# Nanobody design against a bacterial ferritin-like domain

The target is a bacterial protein containing a ferritin-like domain, and the sequence here may cover only that domain.

Target sequence: MPAVTPKPVKTSDEAEDMLRFDLENEKETIRNYRRRIKQADELNEFALGEDLREILRDEQDHLNALATALGIDTPDPGIAD

Starting nanobody (VHH): QVKLQESGGGLVQPGESLTLSCAVSVRDSPPEGTGWYRQAPGKQREMVASITLLGNTRYLDSVKGRFTVSRDNTKNTVKLQMNSLKPEDTAIYYCNAIIIVGNELVVYWGQGTQVTVSS

Folding the sequences together gives this model.
């Protein structure tokens, strides 16, 4: 059976597109956690608020890593409505 | 539809124990947070104990060491073990559940169960 030429790997454009998709998903995730933290505080649900803050810190680290991989400054996700 | 049902209340003597149970009927995901609140006559409702989906707990200072909250995520039940009960623990005990609905937290309450510790 003849050797099969490997399918060309699409360039850094495909990788960048995937990173930008992940970045936008991460921004939305962070907005949701920020809103839920605000809600938990308003409810005086401080144990839940502590858990949500721990998760948010991890998600913000992930956003920083994605921005670094893209060579951009880390964007501010804001708070989802 | 989310429903909460408390059980296990009653009349006890000082120093005795009770176990409260709360069954949480949910369709999809388990609650993010659950807990027990109490309200004595003429007083504001106060948090007694809470436990999150991740197992983080919090207690009212006056019950620490006497009360233990736990949850079983497979059965969606929350329990409050109340040891060394005192007359000041007399109250209606309510459970709550905090559930993600859409992108927001929504709080649901049970009907309450009476705990009376005789003086």
């Amino acid at each position: 059976m003849p050797a099969v030429t490997p399918k060309p790997v699409k360039t850094s454009d495909e990788a960048e597109d995937m990173l930008r998709f992940d970045l936008e998903n991460e921004k939305e995730t962070i907005r949701n956690y920020r809103r839920r933290i605000k809600q938990a505080d308003e409810l005086n649900e401080f144990a839940l608020g502590e858990d949500l803050r721990e998760i948010l810190r991890d998600e913000q680290d992930h956003l920083n890593a994605l921005a670094t991989a893209l060579g951009i400054d880390t964007p501010d996700p804001g708070i989802a409505d | 539809q989310v429903k909460l049902q408390e059980s296990g209340g009653g009349l006890v003597q000082p120093g005795e124990s009770l176990t409260l149970s709360c069954a949480v009927s949910v369709r999809d995901s388990p609650p993010e947070g659950t807990g027990w609140y109490r309200q004595a006559p003429g007083k504001q409702r106060e948090m007694v104990a809470s436990i999150t989906l991740l197992g983080n707990t919090r207690y009212l200072d006056s019950v620490k060491g006497r009360f233990t909250v736990s949850r079983d995520n497979t059965k969606n039940t929350v329990k409050l073990q109340m040891n060394s009960l005192k007359p000041e623990d007399t109250a209606i005990y309510y459970c709550n559940a905090i559930i993600i609905v859409g992108n927001e937290l929504v709080v649901y309450w049970g009907q309450g169960t009476q705990v009376t510790v005789s003086s």

The site spans two helical stretches of the target and the N44–E45 loop between them. One side presents N32, R35, R36 and Q39, the other the acidic E50, D51 and E54, with nonpolar L43, F46, A47 and L48 in between. The nanobody starts with CDR3 against the first helix, CDR2 against the second, and its framework Y37 hydrogen-bonded to target E45.

All structures and binding changes here come from computation, not measurement. Each candidate carries swaps made in the incumbent, the best binder design so far, and is compared with it. Numbering is sequential along each chain and follows no antibody scheme.

## L54Y/I98R

With L54Y/I98R, the candidate is likely a far poorer binder than the incumbent. In the starting design, L54 of CDR2 rests against target D51, and I98 of CDR3 against target E45 and L48. The candidate has no reliable pose, so its contacts are unknown. Arginine might seem suited to E45, but it would also put a charge beside nonpolar L48.

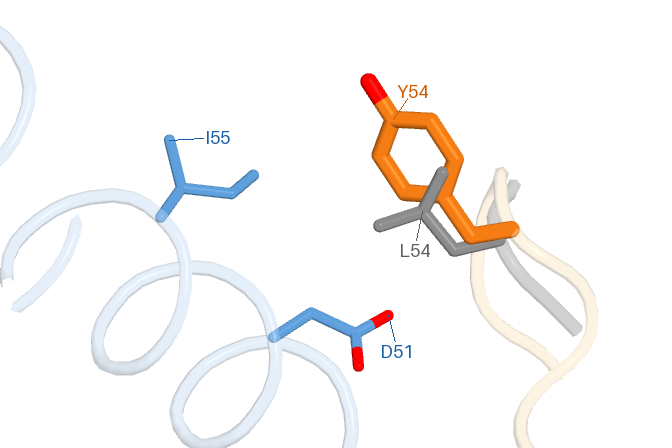
L54Y laid onto the earlier pose near target D51 and I55, with the old side chain gray, the new one orange and target residues blue. In every panel, a dashed line is a polar contact in that particular model; some don't hold up in repeat predictions, and the text doesn't count them.

## L54R/N56R

L54R/N56R moves predicted binding upward. In CDR2, R54 keeps the leucine's contact with target D51, reaches I55 and forms a salt bridge with E54. Binder N56 hydrogen-bonds to target E50, D51 and the A47 backbone, whereas R56 lies along those residues and forms salt bridges with D51 and E54. Long, positive side chains plausibly suit this acidic helix face, though neither swap can be credited alone. The candidate becomes the incumbent.

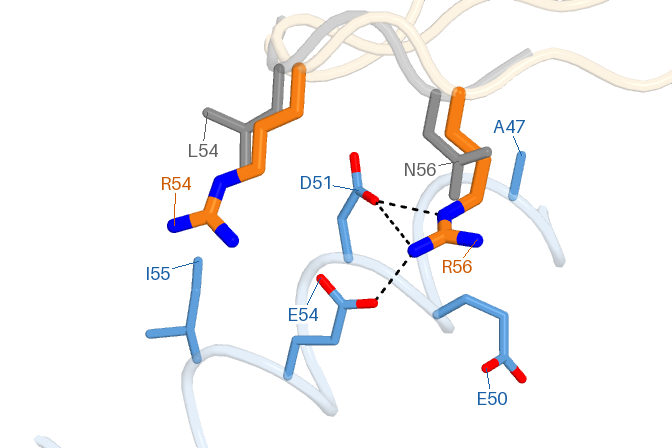
N56R and L54R beside target A47, E50, D51, E54 and I55.

## E32D/S50T/T52V/L105I

Modelled binding of the E32D/S50T/T52V/L105I candidate is severely impaired. No dependable pose emerges, conservative as the swaps look. Binder E32 and S50 only graze the target in the incumbent, but T52 hydrogen-bonds to target D51, and L105 lies against target R36, Q39 and A40. Valine lacks threonine's hydroxyl, and isoleucine branches closer to the backbone than leucine, so either could spoil a close fit.

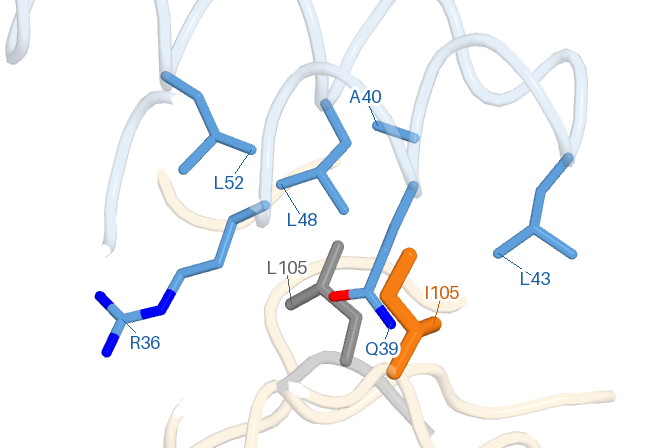
L105I laid onto the earlier pose among target R36, Q39, A40, L43, L48 and L52.

## T52H/R54Y

Between the incumbent and the T52H/R54Y candidate, the better predicted binder is the incumbent, by far. The candidate cannot be placed with confidence. Histidine may be too large for the spot that binder T52 fills against target A47, L48 and D51, and tyrosine cannot reproduce the salt bridge from binder R54 to target E54.

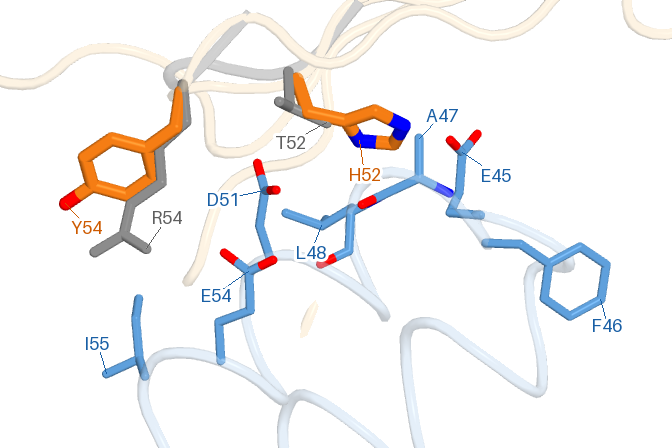
T52H and R54Y laid onto the earlier pose, with target A47, L48, D51, E54 and I55 among the residues drawn.

## R58Q/E104N

The computed outcome of R58Q/E104N is a gain in binding. In CDR2, R58 simply leans on target F46, while Q58 keeps that contact and hydrogen-bonds to the backbone of target N44, F46 and A47. An amide can both donate and accept hydrogen bonds, which may suit this exposed backbone. In CDR3, N104 keeps the glutamate's contact with target Q39 and adds hydrogen bonds to Q39 and R35.

Nearby, binder M47 and S50 engage target E45, and binder R54 gains a backbone hydrogen bond to target D51, though binder N103 loses its backbone bond to target R36. Both swaps are carried forward.

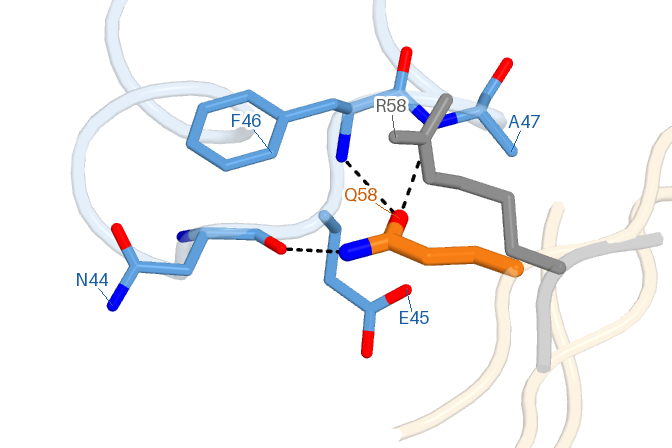
R58Q beside target N44, E45, F46 and A47.

## Q58V/I98D

Given Q58V/I98D, predicted binding drops sharply. The model finds no convincing pose. A valine side chain cannot make the hydrogen bonds that binder Q58 offers the target backbone. Aspartate at binder position 98 would bring a negative charge toward target E45 and remove nonpolar cover from L48. Either could account for the loss.

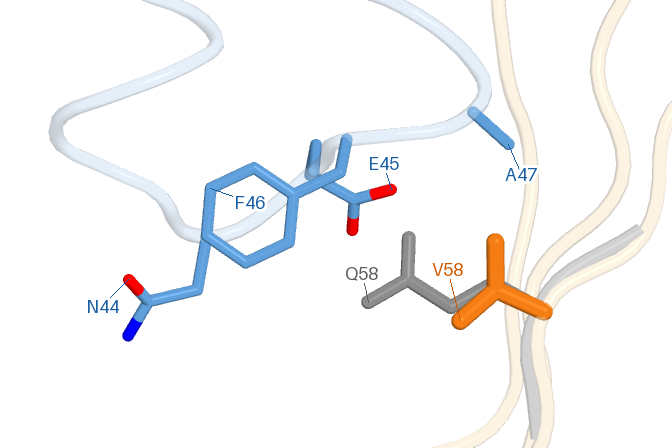
Q58V laid onto the earlier pose near target N44, E45, F46 and A47.

## R56T/L105Y

R56T/L105Y likely makes a much weaker binder than the incumbent. Binder T56 touches target A47 and hydrogen-bonds to D51, without the arginine's salt bridges to D51 and E54. Binder Y105 still meets target R36 and Q39, but leaves A40 and extends to L48 and L52. Binder M47 and S50 lose their hold on target E45, so the larger ring may be shifting the interface, although the two swaps cannot be separated.

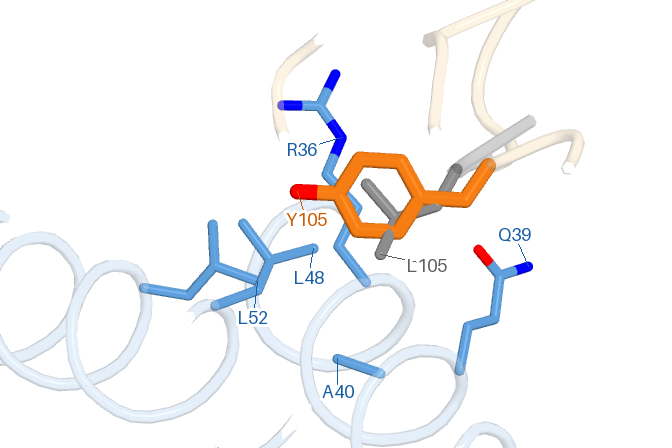
L105Y among target R36, Q39, A40, L48 and L52.

## G33A/I100L

For G33A/I100L, predicted binding shows no clear direction. In CDR1, A33 only brushes the target, much as glycine does, and in CDR3, L100 meets target R36 just as isoleucine does. Other changes may offset each other: binder E32 gains contact with target L48 as binder I98 loses it, and binder N103 gains a backbone hydrogen bond to target R35 while binder Y37 and R54 lose hydrogen bonds. The incumbent stays.

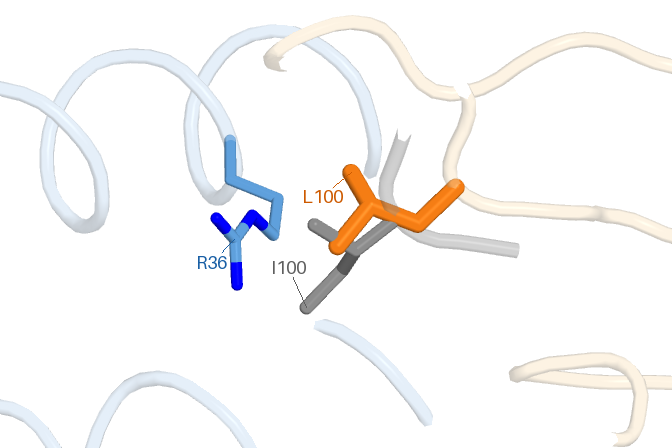
I100L beside target R36.

## N103L/V107S

In the model, binding of the N103L/V107S candidate is essentially unchanged. Binder L103 stays against target N32 without the asparagine's hydrogen bond, and the smaller S107 mostly gives up the valine's contact with target L43. Neither lost CDR3 interaction appears essential, and neither swap is kept.

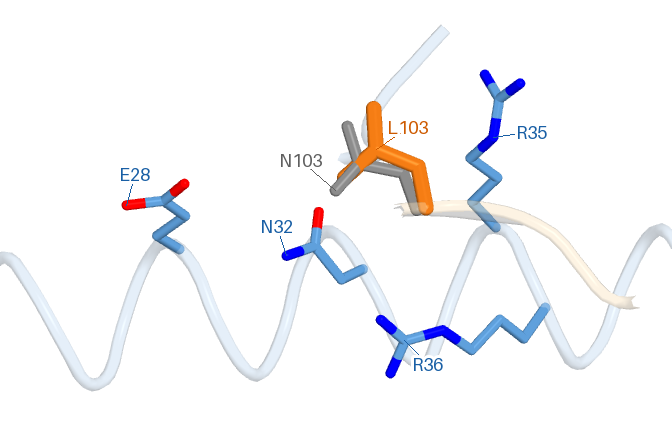
N103L near target E28, N32, R35 and R36.

## L53S/R56G/Q58R/N104V

Of the incumbent and the L53S/R56G/Q58R/N104V candidate, the incumbent is expected to bind far better. The candidate has no trustworthy pose. Binder L53 only skims target D51, but the other swaps remove the salt-bridging R56, the Q58 amide that bonds to the target backbone, and the N104 amide that bonds to target R35 and Q39. Which loss matters is unresolved.

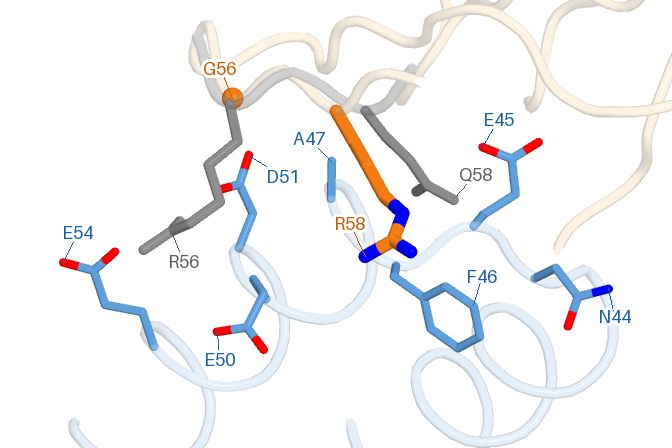
Q58R and R56G with target N44, E45, F46, A47, E50, D51 and E54.

## L53F/L105Q

The predicted result of L53F/L105Q is a loss of binding. Binder F53 settles against target L48, D51 and I55, where leucine hardly reaches the surface. Binder Q105 keeps the backbone hydrogen bond to target Q39 and adds a bond to the A40 backbone, but loses the leucine's close fit against both residues. Binder E32 gains a salt bridge to target R36, while binder R54 and G102 lose backbone hydrogen bonds. The new contacts apparently do not repay what is lost.

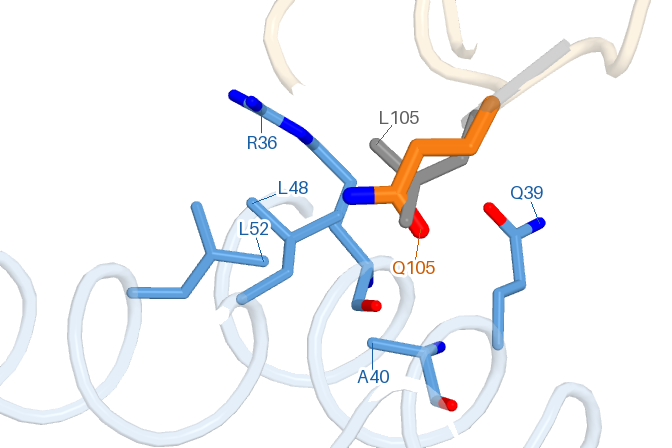
L105Q among target R36, Q39, A40, L48 and L52.

## E32I/T34Q/I99R/N103Q

With E32I/T34Q/I99R/N103Q, computed binding rises. In CDR1, I32 sits against target L48, a nonpolar partner that glutamate only grazes. In CDR3, Q103 gives up the asparagine's hydrogen bond to target N32 but stays against it, reaches and hydrogen-bonds to R35, and makes a backbone bond to R36. Binder N104 meanwhile loses its bond to target R35.

Binder positions 34 and 99 have no consistent target contact before or after, so contacts cannot explain any part they play. All four swaps enter the incumbent.

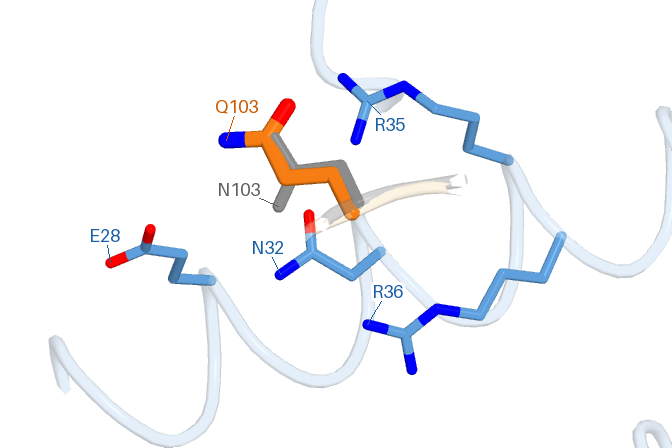
N103Q near target E28, N32, R35 and R36.

## I32E/R54L/Q58K/N104E

The I32E/R54L/Q58K/N104E candidate is likely far weaker than the incumbent. Three swaps restore starting residues: binder E32 slips away from target L48, L54 cannot form the salt bridge to target E54, and E104 still hydrogen-bonds to target Q39. Binder K58 touches target A47 but makes none of the glutamine's bonds to the backbone, and binder M47 and S50 let go of target E45. The cost is plausibly spread across several positions.

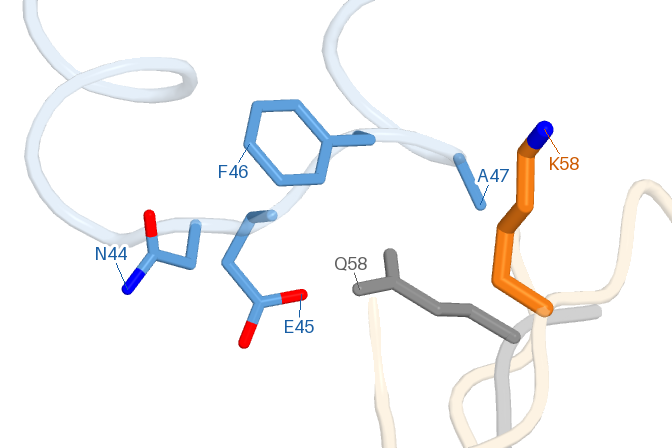
Q58K beside target N44, E45, F46 and A47.

## I98V/Q103N

I98V/Q103N sends predicted binding downward. Each swap shortens a CDR3 side chain by one carbon. V98 keeps target L48 but no longer reaches E45. N103 hydrogen-bonds to target N32 but loses R35 and the backbone bond to R36, and binder N104 resumes bonding to R35. Reach seems to matter at one or both positions.

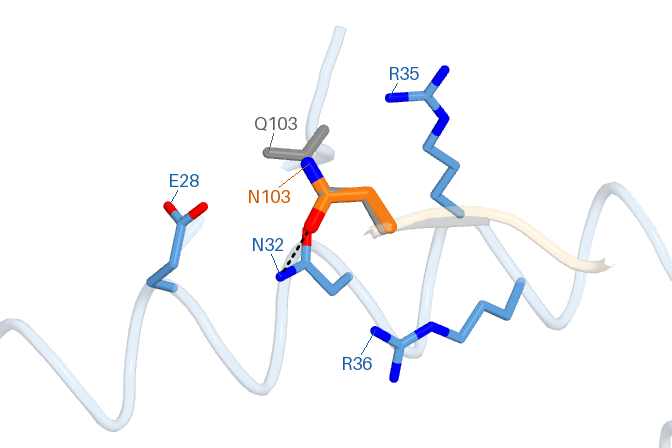
Q103N near target E28, N32, R35 and R36.

## I32L/S50L/R56L/I100L

Predicted binding is heavily impaired in the I32L/S50L/R56L/I100L candidate. Binder L32 makes only glancing contact with target L48. Binder L50 presses on target E45 and A47 without the serine's hydrogen bond, L56 keeps target A47 and E50 but has no salt bridges, and L100 still meets target R36. Binder Q58 also loses its bonds to the backbone of target N44 and F46, which suggests that bulk at position 50 disturbs the fit around the target loop.

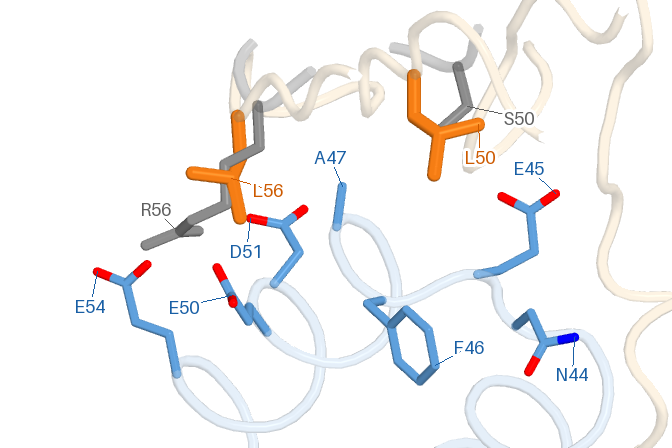
R56L and S50L with target N44, E45, F46, A47, E50, D51 and E54.

## I32V/S50A/T52R/G102N

Set against the I32V/S50A/T52R/G102N candidate, the incumbent is much the better predicted binder. Binder V32 retains target L48, but A50 cannot hydrogen-bond to target E45, and N102 loses the glycine's backbone bond to target R36. Binder R52 forms no salt bridge with target D51 and gives up the threonine's hydrogen bond to it, along with the L48 contact. Binder L53 replaces R54 against target D51, hinting that CDR2 shifts to make room. Charge complementarity appears to depend on where the side chain sits.

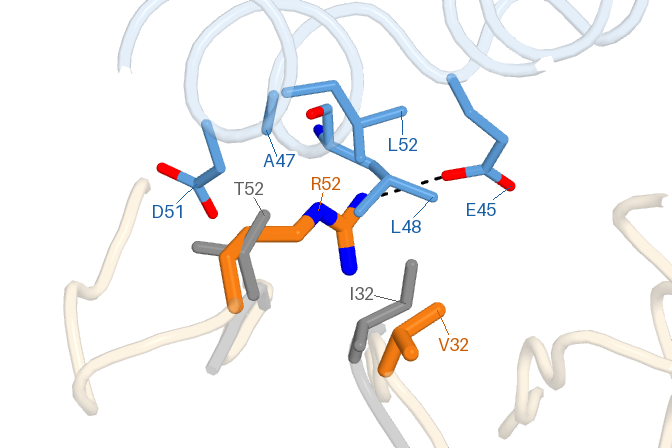
T52R and I32V with target E45, A47, L48, D51 and L52.

## G33P/T52I/I100L/L105I

The modelled outcome of G33P/T52I/I100L/L105I is a large loss of binding. The candidate's placement is too uncertain to give contacts. I100L has already appeared in a neutral candidate, so suspicion falls on the rest. Proline restricts the CDR1 backbone, I52 has no hydroxyl for target D51, and I105 changes the shape presented to target R36, Q39 and A40.

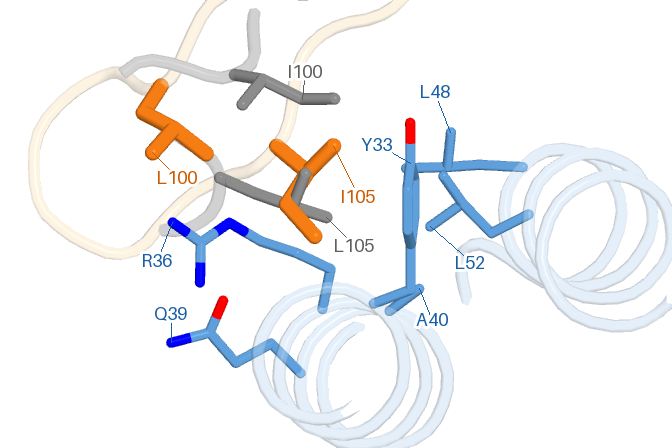
L105I and I100L with target Y33, R36, Q39, A40, L48 and L52.

## R56G/G102S

Under R56G/G102S, expected binding stays level. Binder S102 preserves the backbone hydrogen bond to target R36. Binder G56 loses the salt bridges to target D51 and E54 and only brushes A47, while binder R54 loses its backbone bond to target D51. The contacts do not explain why this costs so little. R56 may be dispensable here, which cautions against blaming its removal for earlier losses. The incumbent is retained.

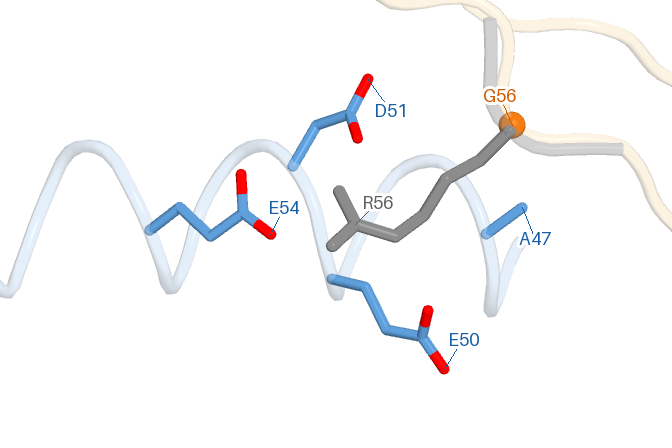
R56G beside target A47, E50, D51 and E54.

## T52I/L105T

T52I/L105T likely yields a far poorer binder than the incumbent. No credible pose is found. Isoleucine removes the hydroxyl that binder T52 presents to target D51, and threonine is shorter and more polar than the L105 that covers target R36, Q39 and A40. Either or both may be responsible.

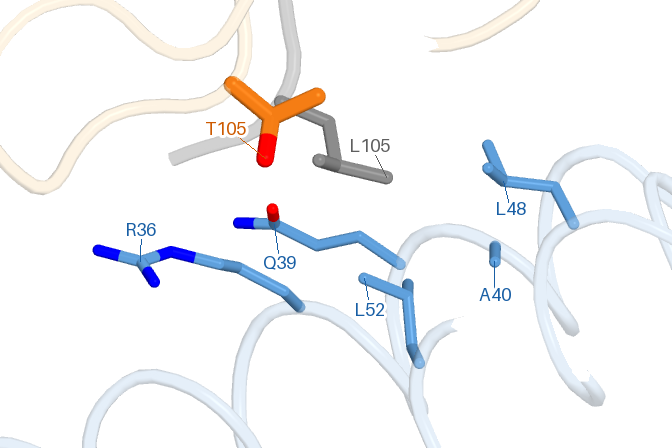
L105T laid onto the earlier pose among target R36, Q39, A40, L48 and L52.

## The resulting design

The best design combines L54R/N56R, R58Q/E104N and E32I/T34Q/I99R/N103Q. It has a confidently modelled interface and is predicted to bind far better than the starting nanobody.

Final sequence: QVKLQESGGGLVQPGESLTLSCAVSVRDSPPIGQGWYRQAPGKQREMVASITLRGRTQYLDSVKGRFTVSRDNTKNTVKLQMNSLKPEDTAIYYCNAIRIVGQNLVVYWGQGTQVTVSS

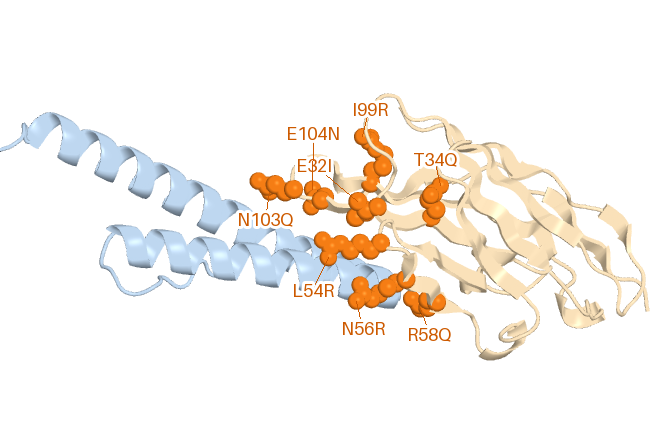
The whole final complex, with the target pale blue, the binder pale orange and side chains that differ from the start as orange spheres.

## What the target wants from a binder

No swap is tested alone, so these preferences are inferred from combinations.

In CDR2, the predictions favor small hydroxyl side chains at S50 and T52, bonding to target E45 and D51 respectively. They also favor an arginine at binder position 54 for target E54, and a glutamine at 58 for the backbone from target N44 to A47. Binder R56 adds salt bridges but appears less essential.

In CDR3, they favor leucine at 105 against target R36, Q39 and A40, and isoleucine at 98 against target E45 and L48. Amides suit the polar helix face, with binder Q103 reaching target R35 and N104 bonding to target Q39. In CDR1, a nonpolar I32 suits target L48. Binder positions 100 and 107 seem more tolerant.

The predictions disfavor charge at binder positions 58 and 98, bulk or loss of the hydroxyl at 50 and 52, and replacement of L105, even by isoleucine. Every candidate that alters T52 or L105 is predicted to bind less well than its incumbent.